# Nanobody variants against RNA polymerase sigma factor SigD

The target was RNA polymerase sigma factor SigD from Nocardiaceae.

Target sequence: MTKLQRPDALDGLEVAARHGGAASKARLYCAVRPLAVRRARVELEPHAAELVADAVCRSVVNSVPGRAASDGSLVRLVHSTTRRLIDRTDSKSRIGLPAEIEALPERLREVLIMRLIVGLDVDDTAVVLGRTHAQVLVEQHRALATLSAVAAAAAS

Starting nanobody, numbered sequentially along the chain: QLQLQESGPGLVKPSETLSLTCTVSGGSVLKLVYRWGWIRQPPGKGLEWIGHINSFGRTKYNPSLENRVTISVDTSKNQFSLKLSSVTAADTAVYYCARGRVEQSDFDHRGQGTLVTVSS

In silico complex, binder last:
């Protein structure tokens, strides 16, 4: 037994799904789905968000056999697929961004969504957004400081 | 002014589920900058962190309790709740609901607390 990895890490689940049967693919599906639905619920009503999440999972799981190591991290594919399917969703299903999120500059908004709503760690956030580890930390701090300033002003 | 008020039964039988609700007023459970949590203090002992939930439903639990704990949020009532299953006398404590900032390890506000006794 080599290195101890978390069994639910996307990279390990991708490897298992590439070589395995339905059970391995179902485990990958179940790991991807929460990431997709959390992201979709930011902008879509609940039913549409569930449909997007299922479509993301099918797309990602079906793509695994054709992926090479040079294609990058699976979490990046999950994110880009989710954003694409949200963007293609009927405008009647959109709920708009929460007011706090909408008030932030886009760069800070993206970090806050990944870190706090989707729940990616700093390194996965950096990969997904094309930023450095340090940039993610700084931008998260700035985003939270901005939200704190708005909350304090509203309370006074 | 932010107010946190615990409510629920003060007496729970062993093996049953302890269920508490925290009603938030003067603030909103929807604010991203905050997380909402539960702590407890058994008689004669220090404070023990139980867990917390953010405005989008992501939870984190004390590993020693995580198999028995569920924290949830009800945005329509501006409330969050604790369920602790399979209780024993060791779960007798004063339970507090609390608010903290997501980037900080400590809570910055808590309720007055409610005593829950686990007894036959």
């Amino acid at each position: 037994m080599t290195k101890l990895q978390r069994p639910d890490a996307l990279d390990g689940l991708e490897v298992a799904a590439r070589h395995g049967g339905a059970a391995s693919k179902a485990r990958l599906y179940c790991a991807v789905r929460p990431l997709a639905v959390r992201r979709a619920r930011v902008e879509l009503e609940p039913h549409a968000a569930e449909l997007v999440a299922d479509a993301v999972c099918r797309s990602v799981v079906n793509s695994v056999p054709g992926r090479a190591a040079s294609d990058g991290s699976l979490v990046r594919l999950v994110h880009s697929t989710t954003r694409r399917l949200i963007d293609r969703t009927d405008s009647k299903s959109r709920i708009g961004l929460p007011a706090e999120i909408e008030a932030l500059p886009e760069r800070l908004r993206e970090v806050l969504i990944m870190r706090l709503i989707v729940g990616l760690d700093v390194d996965d956030t950096a990969v997904v957004l094309g930023r450095t580890h340090a940039q993610v930390l700084v931008e998260q701090h700035r985003a939270l400081a901005t939200l704190s300033a708005v909350a304090a002003a509203a309370a006074s | 002014q932010l107010q946190l008020q615990e409510s629920g039964p003060g007496l729970v039988k062993p093996s049953e589920t302890l269920s508490l609700t925290c009603t938030v007023s003067g603030g909103s459970v929807l604010k991203l900058v905050y997380r909402w949590g539960w702590i407890r203090q058994p008689p004669g002992k220090g404070l023990e962190w139980i867990g917390h939930i953010n405005s989008f439903g992501r939870t984190k639990y004390n590993p020693s309790l995580e198999n028995r704990v569920t924290i949830s949020v009800d945005t329509s009532k501006n409330q969050f709740s604790l369920k602790l299953s399979s209780v024993t006398a060791a779960d007798t404590a004063v339970y507090y609901c609390a608010r903290g900032r997501v980037e900080q390890s400590d809570f910055d506000h808590r309720g007055q607390g409610t005593l829950v006794t686990v007894s036959s």

Every structure and binding outcome described here was computed rather than measured.

## CDR1 near target E100 and L147

The first variant combined K31R and L32F. Binder K31 grazed target E100, while L32 hydrogen-bonded to E100 through its backbone and rested against target I101 and L147. The predicted verdict was reduced binding. The variant could not be placed reliably on the target, and neither edit could be blamed individually.

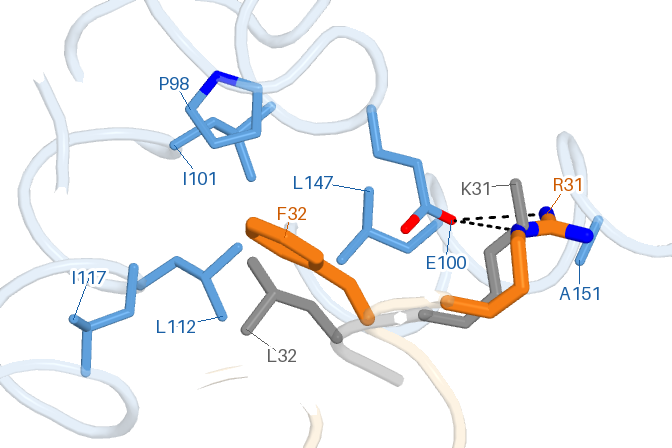
K31R and L32F near target E100, I101 and L147, with old side chains gray, new ones orange and target residues blue. Only one of the repeated predictions is pictured each time, with dashes for its possible hydrogen bonds; the text goes by what most predictions agree on, which may be fewer bonds.

V33L enlarged a valine that sat against target L144 and L147. The edit pushed predicted binding downward. No dependable pose emerged, but since leucine is also hydrophobic, size or shape was the likely problem.

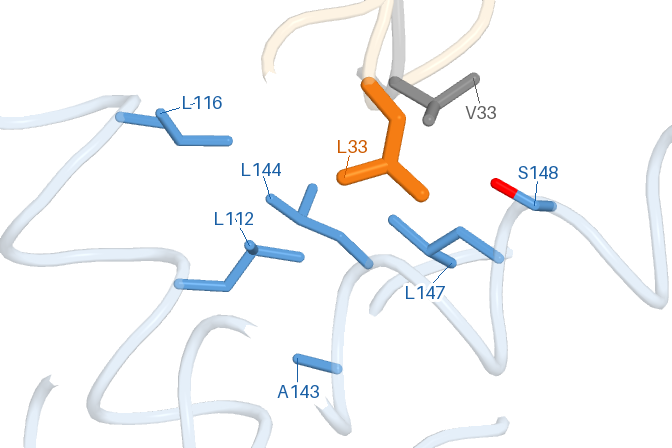
V33L, overlaid on the parent pose, near target L144, L147 and S148.

V33T put a hydroxyl in place of one methyl group of the same valine. Against the parent sequence, its modelled binding was judged worse. The binding mode was uncertain. Threonine nearly matches valine in shape, which suggested that polarity was unwelcome beside the target's leucines.

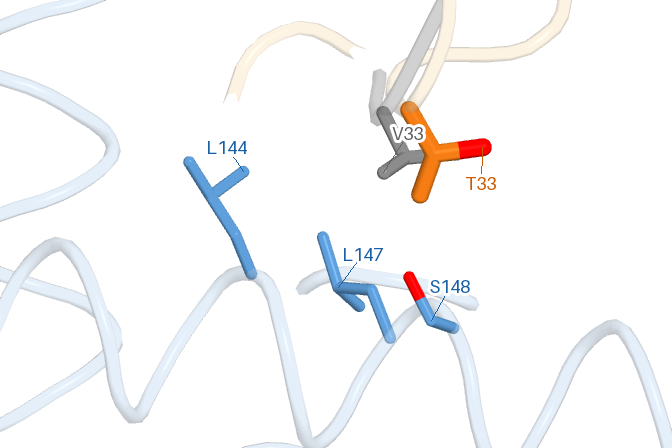
V33T near target L144, L147 and S148.

L32S put a small polar residue where leucine had met target I101 and L147. This variant showed greatly reduced binding in the prediction. It had no convincing pose, plausibly because serine could not cover that hydrophobic surface.

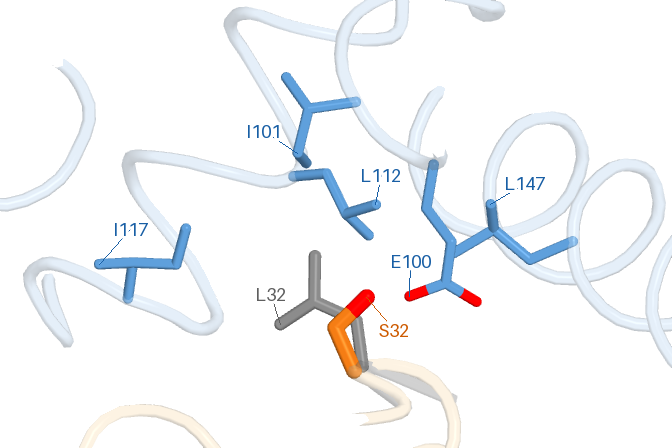
L32S, overlaid on the parent pose, near target E100, I101 and L147.

L30Y replaced a leucine that only brushed target E100. The edit was predicted to be roughly neutral and was not kept. Tyrosine just reached target P98 and E100, so the ring probably buried too little surface to matter.

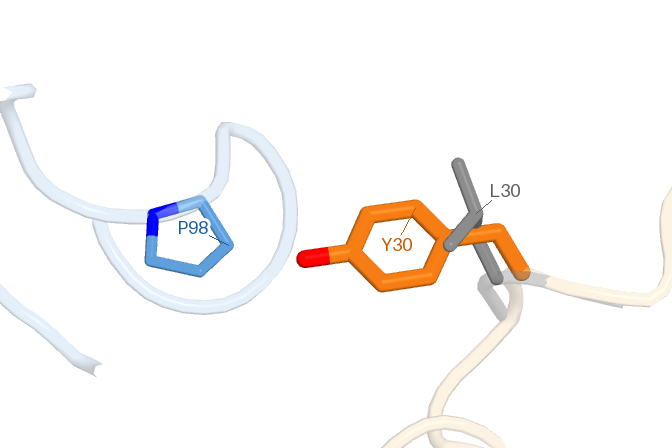
L30Y near target P98.

## The CDR loops, from target R38 to the C-terminal helix

R58P and V102I were made together. Binder R58 in CDR2 touched target G119 and lay near the similarly charged target R38, while V102 in CDR3 contacted target L116 and L144. The computed verdict was essentially unchanged binding, and the parent sequence stayed. Proline leaned on R38, and isoleucine kept the valine's partners. Either removing the like charge helped little, or another effect of these edits offset it.

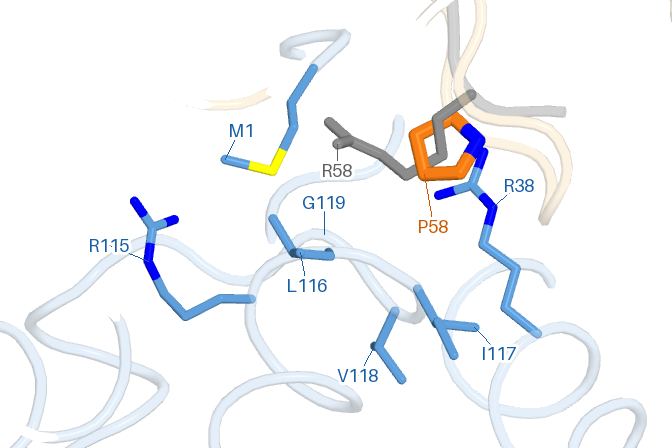
R58P near target R38, I117 and G119.

The next variant paired Y34T with R101G. Binder Y34 had no consistent target contact, whereas R101 hydrogen-bonded to target S148. The pair drove predicted binding sharply down. No reliable complex was obtained. Loss of the hydrogen bond, a more flexible CDR3 or loss of structural support from the tyrosine could each have contributed.

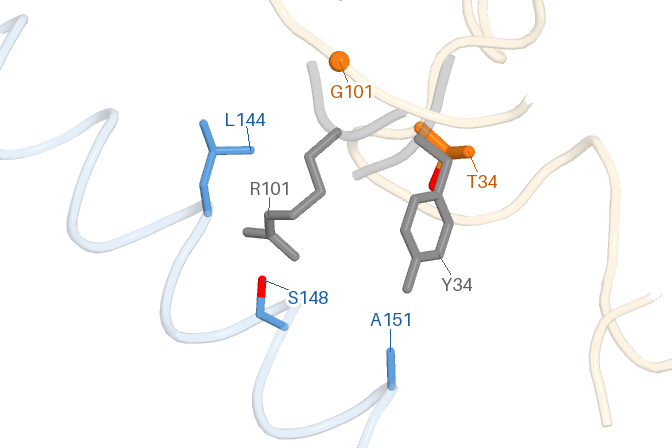
Y34T and R101G, overlaid on the parent pose, near target L144, S148 and A151.

K31F and R58I replaced the lysine skimming target E100 and the arginine beside target R38 and G119. Predicted binding was judged better, and this variant became the parent sequence. F31 lay against target A151 and A154, and I58 contacted target R38, I117 and G119. Binder L32 also traded target I101 for L116. Alanines leave room on a helix for a ring to lie flat, and isoleucine offers nonpolar contact without repelling R38, so both edits may have helped.

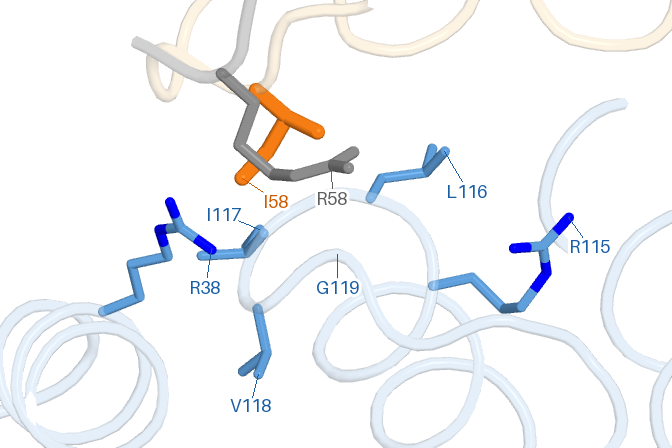
R58I near target R38, I117 and G119.

## CDR1 between target E100 and A154

L32Y changed a leucine that now touched target L116 and retained its backbone hydrogen bond to target E100. Relative to the new parent sequence, the edit was predicted to be detrimental. Tyrosine reached target P98, E100, I101 and L147, but the nanobody shifted and the hydrogen bond disappeared. Binder F31 also lost target A154, and I58 lost target G119. The ring apparently fitted only at the expense of other contacts.

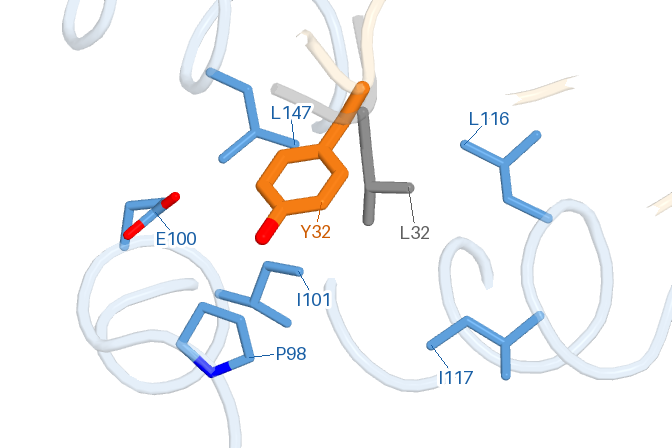
L32Y near target P98, E100, I101 and L147.

F31A removed the ring that covered target A151 and A154. The variant showed weaker modelled binding. Alanine made no lasting contact, and the pose moved: binder L32 and F56 gained target I101, but L32 lost target L116 and its hydrogen bond to E100. This single edit suggested that the ring itself helped hold CDR1 in place.

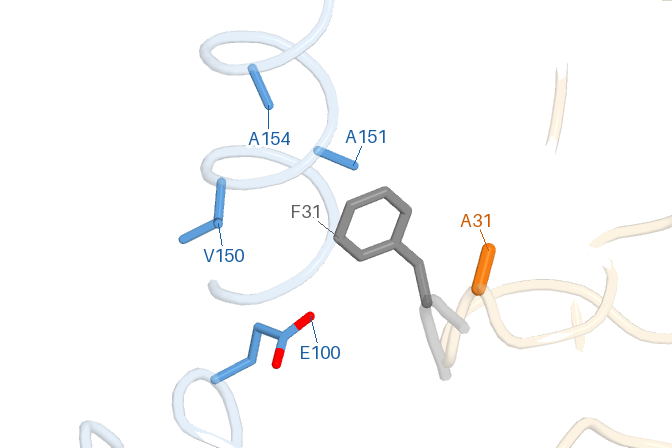
F31A near target A151 and A154.

F31L and I58R changed that same ring and the isoleucine lying against target R38, I117 and G119. The prediction came out as reduced binding. Leucine reached target A151 but not A154, arginine again brought its positive charge near R38, and binder L32 moved from target L116 back to I101. Poorer coverage of the helix and charge repulsion were both plausible causes.

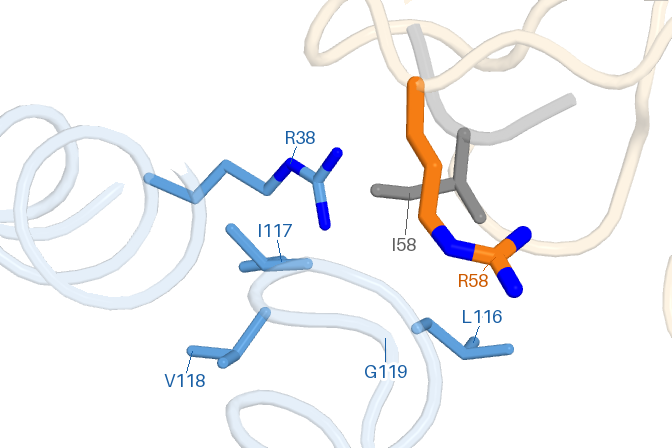
I58R near target R38, I117 and G119.

V33Y introduced an aromatic ring where, in this parent sequence, valine touched target S148. It sent predicted binding steeply downward. The variant's placement was too uncertain to interpret, but together with V33L it suggested that this site had little spare room.

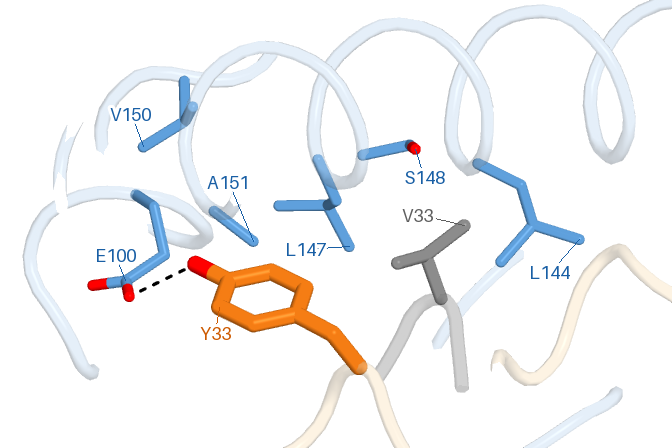
V33Y near target L144, L147 and S148.

L30K put a positive charge in place of the leucine at the fringe of target E100. Its computed binding was judged better, and the edit joined the parent sequence. Lysine made only the same glancing contact, so direct contacts did not explain the gain. Longer-range attraction to E100, or a side chain better suited to solvent, might have accounted for it.

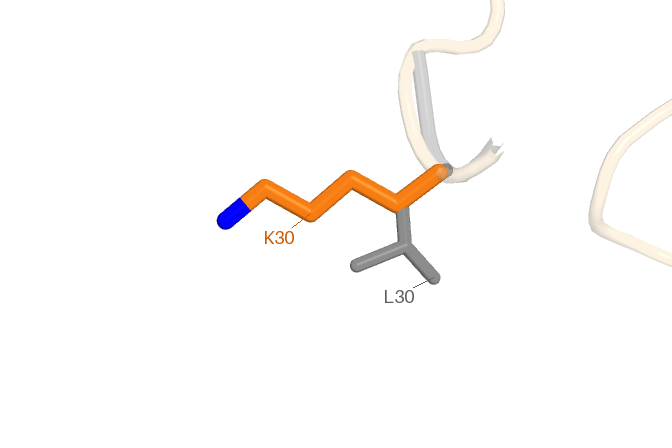
L30K, with no target residue close enough to be drawn.

L32Q replaced a leucine that now nestled against target E100, L116 and I117, with its backbone still bonded to E100. The variant showed lower predicted binding. Glutamine hydrogen-bonded to E100 and touched target I101 in a shifted pose. Binder F56 gained target L116, but F31 lost target A154 and V33 lost target S148. The polar contact apparently could not replace leucine's hydrophobic fit.

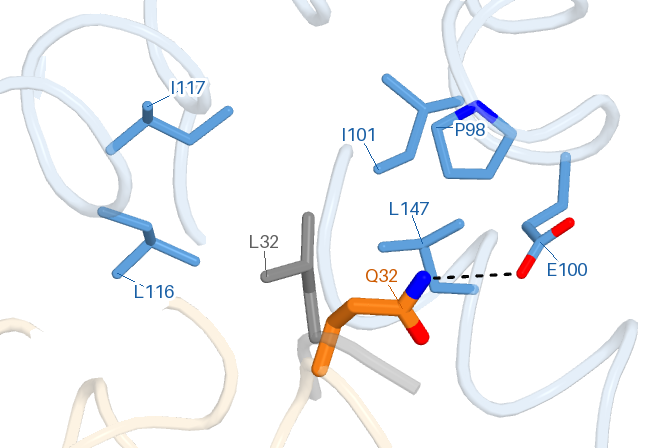
L32Q near target E100, I101, L116 and I117.

## CDR2 and CDR3 near target I117 and H141

F56Y added a hydroxyl to the CDR2 ring that contacted target P98 and I117. The edit was predicted to be strongly beneficial and was carried into the parent sequence. Tyrosine kept I117 but left P98. Elsewhere, binder L32 gained target L147, and binder E103 settled against target H141 and hydrogen-bonded to it. The hydroxyl had no evident partner on the target, so the benefit may have come indirectly, through better seating of the other loops.

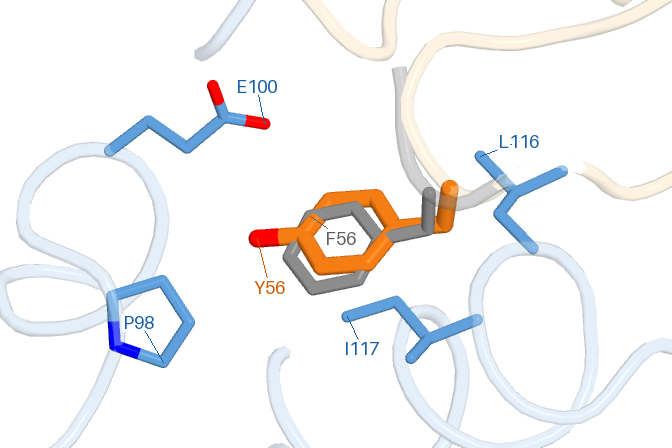
F56Y near target P98, L116 and I117.

T59E was combined with E103H. Binder T59 lightly touched target K3, while E103 hydrogen-bonded to target H141 and lay against both H141 and L144. The verdict from modelling was reduced binding. E59 remained marginal to K3, and H103 lost H141 and only skimmed L144. Binder R101 also lost its bond to target S148, although Y34 gained target A151. The contacts pointed toward disruption of CDR3, but the edits were not tested separately.

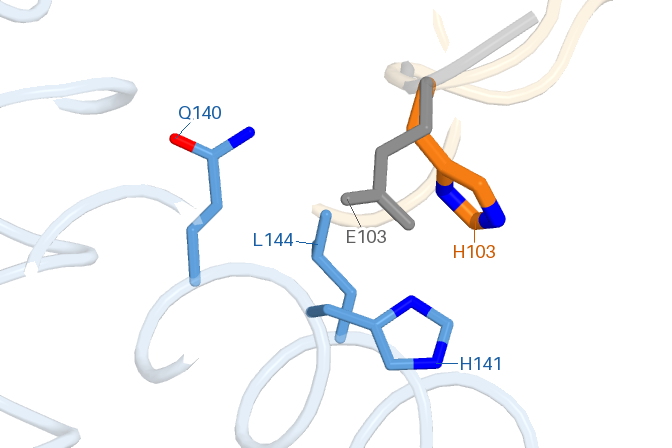
E103H near target Q140, H141 and L144.

## The whole interface

The best design carried L30K, K31F, F56Y and R58I. Its predicted binding was far better than that of the starting nanobody, and its interface was modelled with confidence.

Final sequence: QLQLQESGPGLVKPSETLSLTCTVSGGSVKFLVYRWGWIRQPPGKGLEWIGHINSYGITKYNPSLENRVTISVDTSKNQFSLKLSSVTAADTAVYYCARGRVEQSDFDHRGQGTLVTVSS

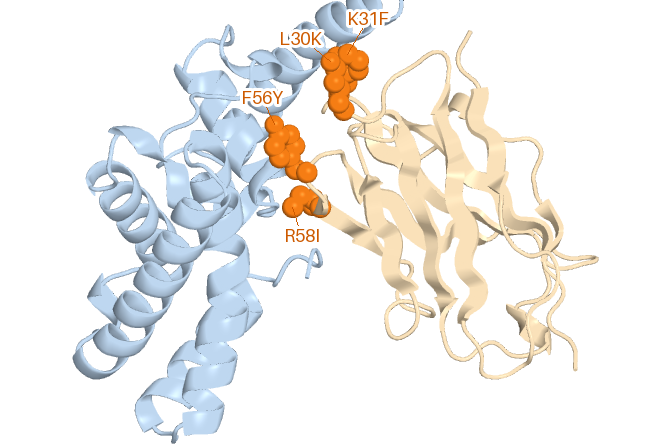
The final complex, with the target pale blue, the binder pale orange and side chains that differ from the start as orange spheres.

The predictions favored a closely fitted hydrophobic stretch in CDR1. This meant phenylalanine at binder position 31 over target A151 and A154, leucine at 32 against target E100, L116, I117 and L147, and valine at 33 against target L144, L147 and S148. At the peripheral position 30, lysine was preferred to leucine.

In CDR2, they favored tyrosine at 56 on target I117 and, on the evidence of paired edits only, isoleucine at 58 beside target R38. In CDR3, valine at 102 covered target L116 and L144. Polar contacts completed the modelled interface: binder N54, R101 and E103 hydrogen-bonded to the target's L116 backbone, S148 and H141 respectively, and framework E66 formed a salt bridge with target K3.

The predictions argued against bulkier or polar side chains at binder positions 32 and 33, and against shrinking the side chain at 31. More tentatively, they disfavored a positive charge at 58 and the replacement of R101 or E103.